# Shaping a nanobody against Finegoldia flavodoxin

The target is flavodoxin from Finegoldia, a member of a family of small electron-carrying proteins.

Target sequence: MNLLILYWSQTGNTEKMAQIIKEECESKGSKVEMVFSDDYKNYDIDNFDVIAFGCPAMGDEELEDTSFEPMFSDLENTLSDKKIALFGSYEWNNGEWMDLWKERCSKNNLNVIDTVICYDTPDENSTADIKKFADNLLK

The binder is a 116-residue nanobody (VHH).

Starting sequence: QVQLVESGGGLVQPRGSLRLSCAASGFDFSRKAMSWYRQAPGKEREMVSTISFDSRKTNYSDSVKGRFTISRDNAKNTVYLHMNSLKPEDTAVYYCNAYQSRRLPWGQGTQVTVSS

Modelled complex:
Amino acid sequence: MNLLILYWSQTGNTEKMAQIIKEECESKGSKVEMVFSDDYKNYDIDNFDVIAFGCPAMGDEELEDTSFEPMFSDLENTLSDKKIALFGSYEWNNGEWMDLWKERCSKNNLNVIDTVICYDTPDENSTADIKKFADNLLK
Amino acid sequence: QVQLVESGGGLVQPRGSLRLSCAASGFDFSRKAMSWYRQAPGKEREMVSTISFDSRKTNYSDSVKGRFTISRDNAKNTVYLHMNSLKPEDTAVYYCNAYQSRRLPWGQGTQVTVSS
């Protein structure tokens, strides 16, 4: 199983989620590439079984607009039979960005197999949820 | 329709106090972080304070930290700004909006004037 994690992070909370996902999947024998959104063109998505996209909530509940959104828009038209999953952290609004992101993916017929959100920094309960999300990627 | 109605401003002496209110309607207030902004004559609107949807997290600009307190009442769809130790530099029109929102309209604001 080859997993690609494409993420953006400002405060480090979404990056911590990505690290937890990577470590859980690697502990179960998967090969994982954890890649910052600026660097996505260095990787061929066809070489991966699942792509996990990580972006934290932004103020207007949009994806991060300098790096992540350009990457996601570019890939969106090529993802139509790819298994993808969404994750991210939030501190201010109550998870609305993930609802909108899922709706966008549905309208574009993308195969979102799971999502997970985390309030602020992962705690013990959030880490368990993130590990469950990671295990679902491997099924 | 979305409405944001600020109130509670007025003329106040230095070191005085005021409590501003912002009544929100037409959107899901309880899901959104809310901010207070202010705009002095000839200046750009600046963020003053922000409160998370559930009040667990707050932020303040350096110029008001320790003097102003943001709070909210989700049952009343209202965000508040308690302003203490007011200075002439706090004179501005005060506005509320959802945190970093570009989509919601601005209210008329409420004028705060601190005499010099």

The site spans two acid-rich target loops, Gly59 to Glu62 and Glu91 to Gly95, the second carrying Trp92. Nearby lie Tyr90 and Tyr119 in strands and Glu96 and Asp99 in a helix. Numbering is sequential along each chain and follows no antibody scheme.

All structures and binding effects here are computed, not measured. Each variant is built from and compared with the best design so far, called the current lead.

## I51N

The binder's Ile51, in CDR2, only grazes the target's Trp92. True or false: I51N would cost the binder some predicted binding.

False; it is predicted to gain binding, and the variant becomes the current lead. Asn51 grazes Trp92 just as lightly, so the contacts do not explain the gain.

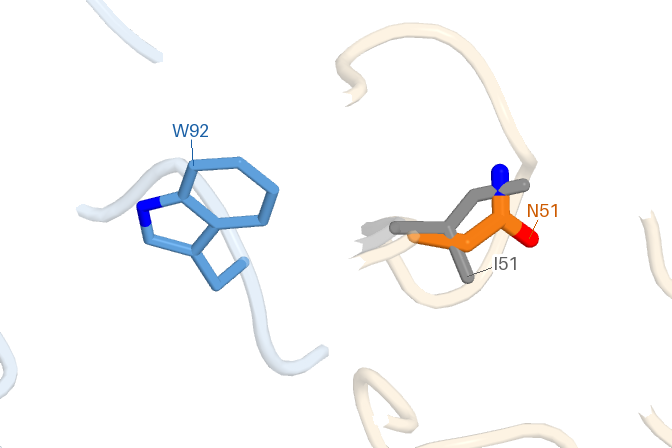
I51N beside the target's Trp92, with the old side chain gray, the new one orange and target residues blue. Only one of the repeated predictions is pictured each time, with dashes for its possible hydrogen bonds; some don't hold up in repeat predictions, and the text doesn't count them.

## S52D and Y99R

The binder's Ser52 (CDR2) and Tyr99 (CDR3) both rest against the target's Trp92. Is a colleague right to expect poorer binding from S52D with Y99R?

Yes, predicted binding is far poorer, and the variant has no reliable placement on the target. Charged groups may be unwelcome around the largely nonpolar tryptophan ring, though either replacement could be responsible.

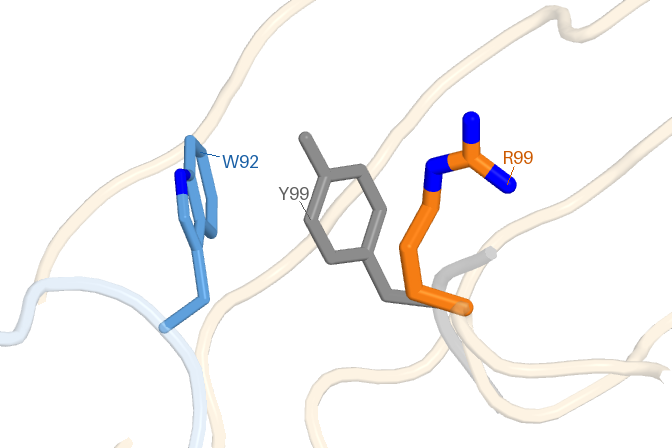
Y99R near the target's Trp92, with the variant laid onto the earlier design's pose.

## T50N and Y99N

The binder's Thr50, in CDR2, also lies against the target's Trp92, as Tyr99 does. Does pairing T50N with Y99N improve predicted binding?

No, it makes it far worse, and no dependable complex emerges. The pair trades a methyl group and an aromatic ring for polar amides, which probably make a poorer seat for Trp92.

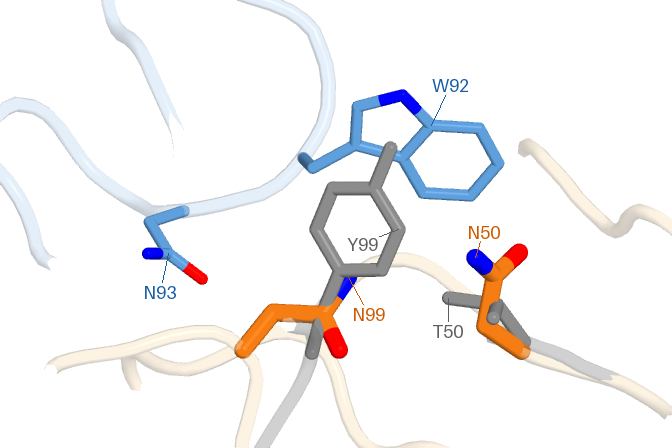
T50N and Y99N near the target's Trp92 and Asn93, with the variant laid onto the earlier design's pose.

## F53N and R102K

In the current lead, the binder's Phe53 (CDR2) touches the target's Tyr90, Asn93 and Asn94 and shares a backbone hydrogen bond with Trp92. Its Arg102 (CDR3) meets the target's Asp60 through packing, a salt bridge and a backbone hydrogen bond. True or false: F53N with R102K would lower predicted binding.

True, predicted binding drops, and the pose becomes uncertain. Lysine keeps the charge, which makes the lost phenyl ring a plausible cause, but the effects cannot be separated.

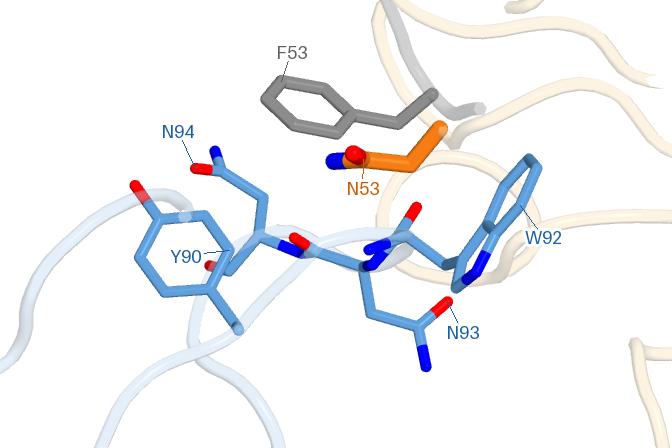
F53N among the target's Tyr90, Trp92, Asn93 and Asn94.

## N59V and Q100Y

The binder's Asn59 (CDR2) brushes the target's Trp92, and its Gln100 (CDR3) sits against the target's Gly59. Is it true, as a colleague thinks, that N59V with Q100Y binds more poorly?

Yes, the prediction agrees. Val59 makes fuller contact with Trp92 and Tyr100 still meets Gly59, so the contacts offer no clear explanation.

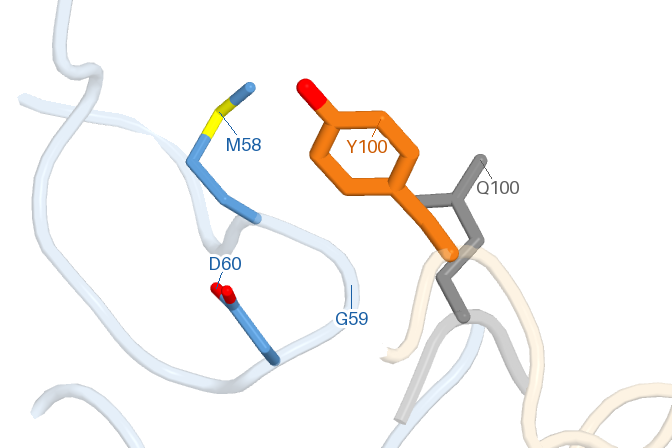
Q100Y beside the target's Met58, Gly59 and Asp60.

## R102H

The binder's Arg102 holds the target's Asp60 by charge, packing and a backbone hydrogen bond. Does R102H improve predicted binding?

No, it makes it worse. His102 keeps no consistent contact with the target. Histidine is shorter and mostly uncharged, and it seems unable to hold Asp60 with the loop as it sits in this design.

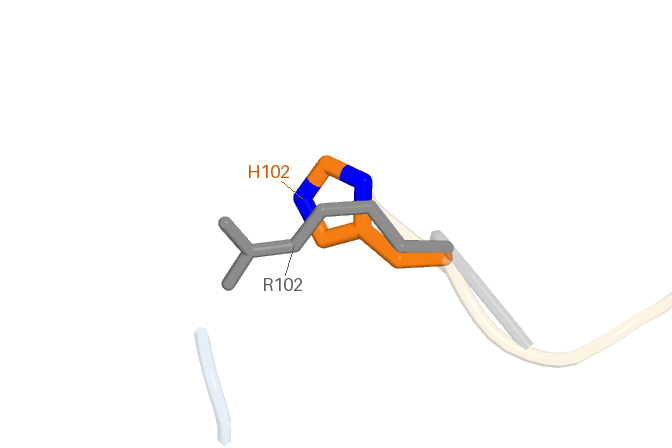
R102H, with the old binder laid onto the new pose and no target residues drawn.

## N59I and S101Q

The binder's Asn59 skims the target's Trp92, and its Ser101 (CDR3) hardly reaches the target's Asp60. True or false: N59I with S101Q would sacrifice predicted binding.

False; the predicted gain is large, and this variant becomes the current lead, keeping I51N. Ile59 settles against Trp92, and Gln101 hydrogen-bonds to the target's Glu61. The binder's Gln100 also gains a backbone-to-backbone hydrogen bond with Asp60, and its Lys32 now touches the target's Asn93.

A nonpolar side chain plausibly suits the tryptophan, while glutamine reaches farther than serine. Neither replacement can take sole credit, and the Val59 variant shows that added contact with Trp92 does not guarantee a gain.

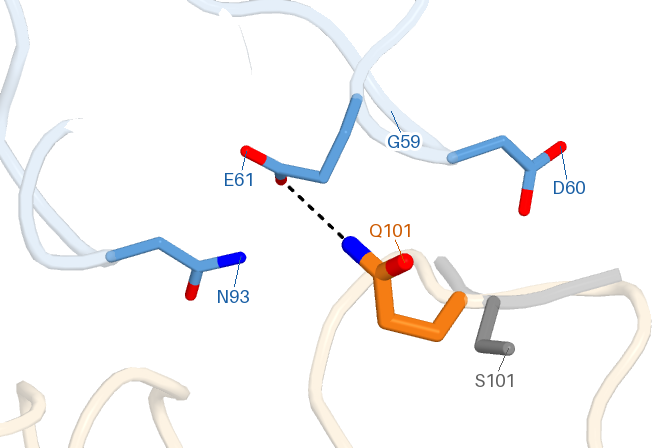
S101Q with the target's Gly59, Asp60, Glu61 and Asn93.

## Q100K

The binder's Gln100 now bonds backbone to backbone with the target's Asp60. A colleague expects Q100K to weaken binding. Does the prediction agree?

Yes, the variant fares worse. Lys100 instead hydrogen-bonds to the backbone of the target's Met58 and lies against Gly59. The binder also loses the Gln101 bond to Glu61, the Arg102 backbone bond to Asp60 and the Lys32 contact with Asn93. Lysine appears to shift CDR3 out of position, despite a charge that should suit this acidic loop.

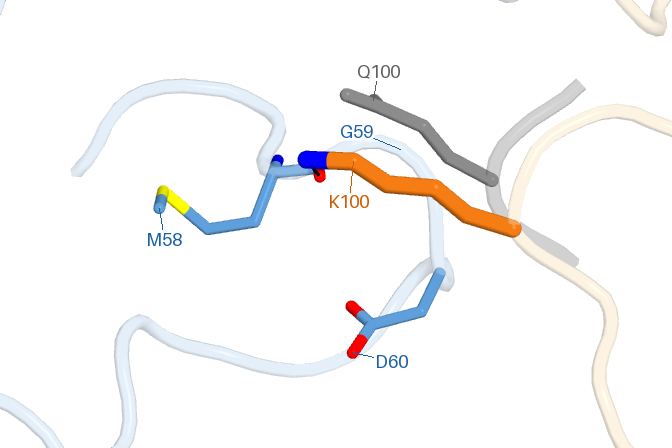
Q100K beside the target's Met58, Gly59 and Asp60.

## R102H with Ile59 and Gln101 present

The binder's Arg102 still has its salt bridge, packing and backbone bond with the target's Asp60. Does R102H improve predicted binding in this background?

Yes, and the variant becomes the current lead. His102 gives up the salt bridge but keeps the packing and backbone bond, and it adds a side-chain hydrogen bond to Asp60. The same replacement hurt before N59I and S101Q, so the better-anchored CDR3 probably now holds histidine within reach of its partner.

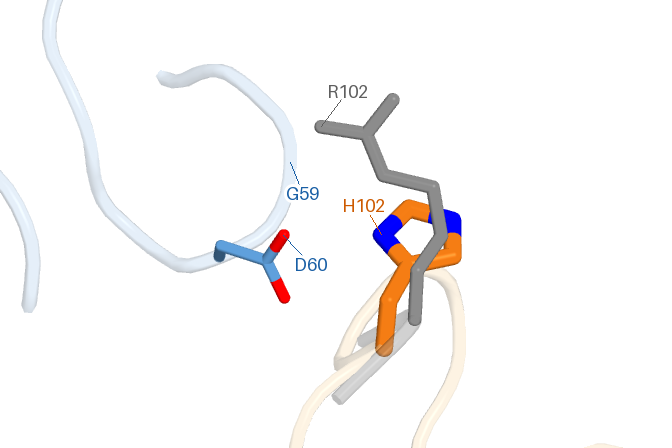
R102H beside the target's Gly59 and Asp60.

## F53S and R56M

The binder's Phe53 lies against the target's Asn93 and Asn94 and bonds to the Trp92 backbone, while its Arg56 (CDR2) leans on the target's Tyr119. True or false: F53S with R56M would reduce predicted binding.

True, and severely, leaving no trustworthy pose. Serine cannot fill a phenyl ring's space, and methionine lacks the flat, charged group that often pairs well with tyrosine. Either loss could matter.

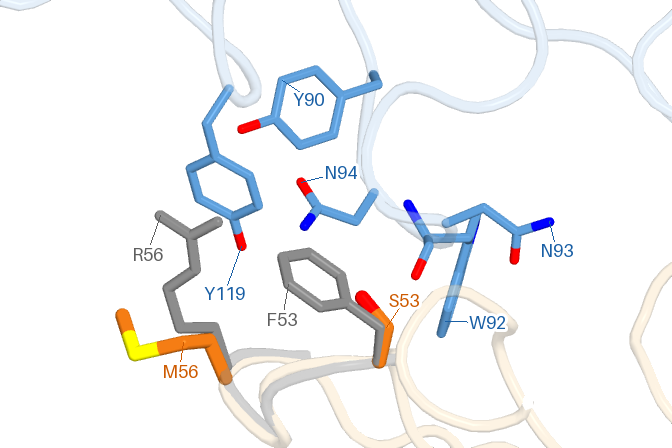
F53S and R56M near the target's Tyr90, Trp92, Asn93, Asn94 and Tyr119, with the variant laid onto the earlier design's pose.

## N51Y

The binder's Asn51 has only glancing contact with the target's Trp92. Is a colleague right to predict poorer binding for N51Y?

Yes, it is predicted to be far poorer, with no settled placement. Isoleucine and asparagine both fit here, so tyrosine may be too bulky, distorting the stretch of CDR2 that meets Trp92.

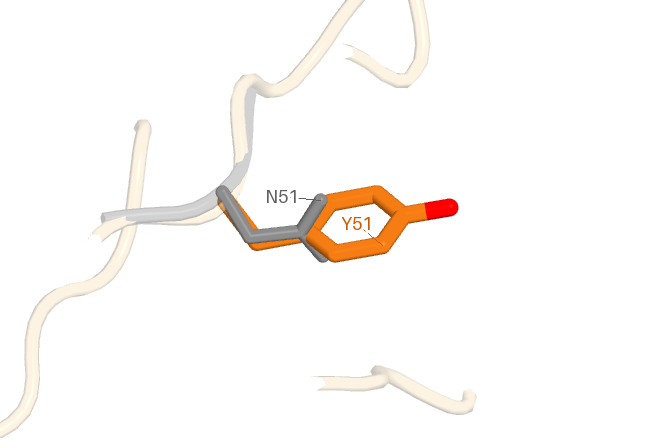
N51Y, with the variant laid onto the earlier design's pose and no target residues drawn.

## T50N

The binder's Thr50 presses against the target's Trp92. Does T50N by itself improve predicted binding?

No, it makes it far worse, and the complex cannot be modelled with confidence. Threonine's compact, branched shape and methyl group likely fit the ring better than an amide does. T50N could therefore account for the earlier loss alongside Y99N, leaving the role of Tyr99 unresolved.

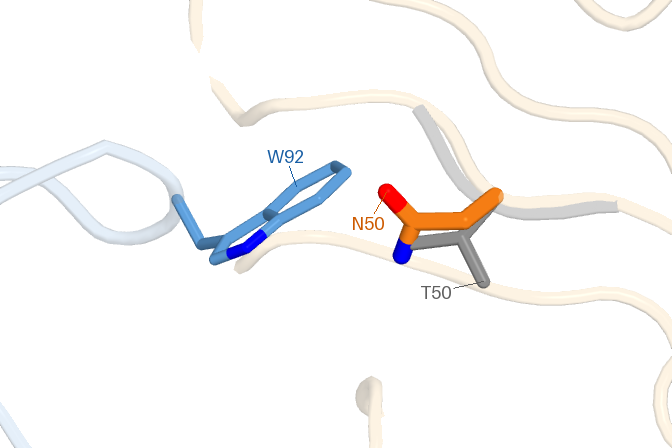
T50N beside the target's Trp92, with the variant laid onto the earlier design's pose.

## S52H and R56N

The binder's Ser52 touches the target's Trp92, and its Arg56 touches the target's Tyr119. True or false: S52H with R56N would cost predicted binding.

True; the predicted loss is large, and the binding geometry is uncertain. Histidine may crowd Trp92, or asparagine may fall short of Tyr119.

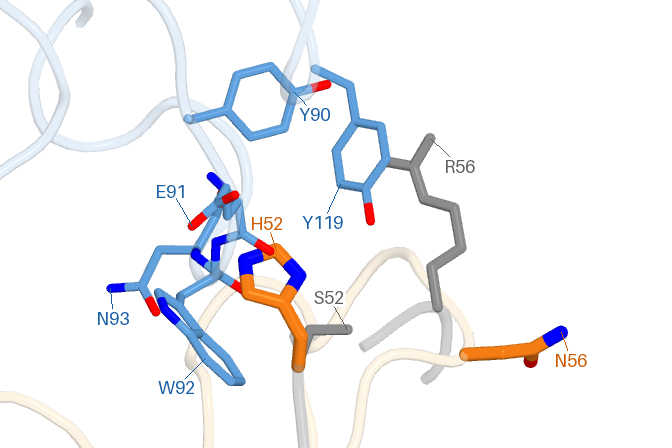
S52H and R56N near the target's Tyr90, Glu91, Trp92, Asn93 and Tyr119, with the variant laid onto the earlier design's pose.

## R31K

The binder's Arg31, in CDR1, lies along the target's Asn94 and Glu96. It bonds to the Asn94 backbone through both main chain and side chain, and forms a salt bridge with the target's Asp99. Is it true, as a colleague suspects, that R31K binds more poorly?

Yes, according to the prediction. Lys31 keeps the packing and main-chain bond but loses the side-chain bond and salt bridge. Arginine's longer, forked end can apparently bridge Asn94 and Asp99 in a way lysine's amine cannot.

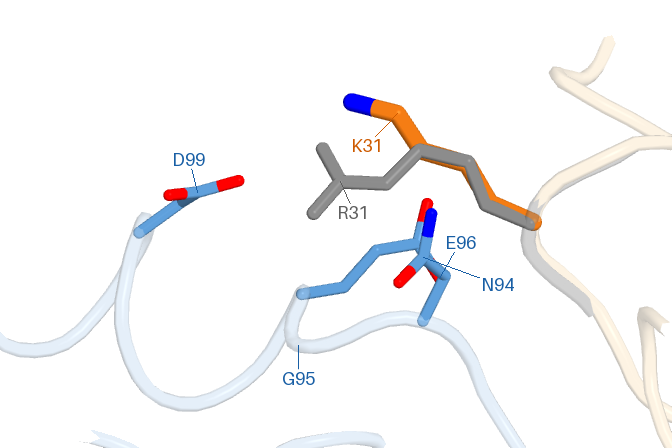
R31K with the target's Asn94, Gly95, Glu96 and Asp99.

## S52N and R56N

The binder's Ser52 and Arg56 remain against the target's Trp92 and Tyr119, respectively. Does S52N with R56N improve predicted binding?

No, it is far worse, with no credible pose. Every replacement tried at position 52 is larger than serine, which suggests tight space. Each came with another change, however, and R56N alone might explain both losses in which it appears.

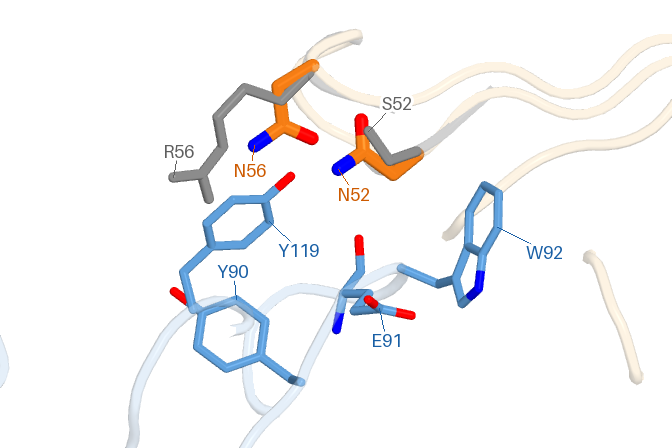
S52N and R56N near the target's Tyr90, Glu91, Trp92 and Tyr119, with the variant laid onto the earlier design's pose.

## The best design

The best design carries I51N, N59I, S101Q and R102H. It is predicted to bind far better than the starting nanobody, with a confidently modelled interface.

Final sequence: QVQLVESGGGLVQPRGSLRLSCAASGFDFSRKAMSWYRQAPGKEREMVSTNSFDSRKTIYSDSVKGRFTISRDNAKNTVYLHMNSLKPEDTAVYYCNAYQQHRLPWGQGTQVTVSS

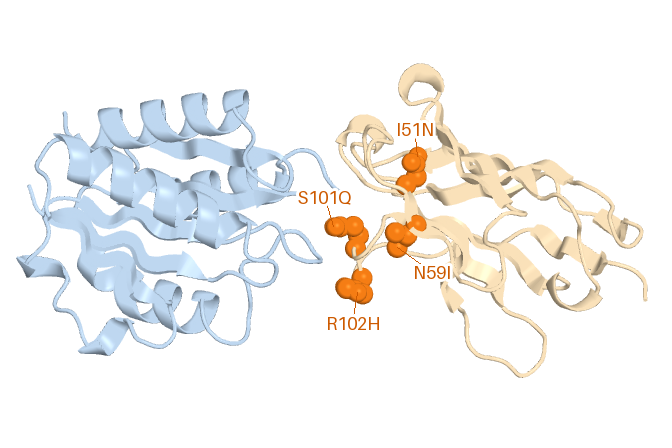
The whole final complex, with the target pale blue, the binder pale orange and side chains that differ from the start as orange spheres.

## What this target wants from a binder

The predictions favor a close-fitting seat for the target's Trp92, formed by the binder's Ala33, Thr50, Ser52, Lys57, Ile59 and Tyr99. They support keeping threonine at 50 and a modest side chain at 51, preferably asparagine. Evidence for a small residue at 52, aromatic rings at 53 and 99, a nonpolar residue at 59 and arginine at 56 against the target's Tyr119 comes only from paired replacements.

On the target's acidic groups, the predictions favor precise geometry as well as charge. The binder's Arg31 reaches Asp99, Lys32 meets Glu96, Lys57 meets Glu91, and Arg103 meets Asp60 and Glu62, though only Arg31 was varied. In CDR3, the favored arrangement has Gln100, Gln101 and His102 hydrogen-bonding to the target's Asp60 and Glu61, with histidine preferred only once Ile59 and Gln101 are present.

The predictions argue against asparagine at binder position 50, tyrosine at 51, and lysine at 31 or 100. They also counsel caution with charged or larger residues at 52 and with removing the rings at 53 and 99.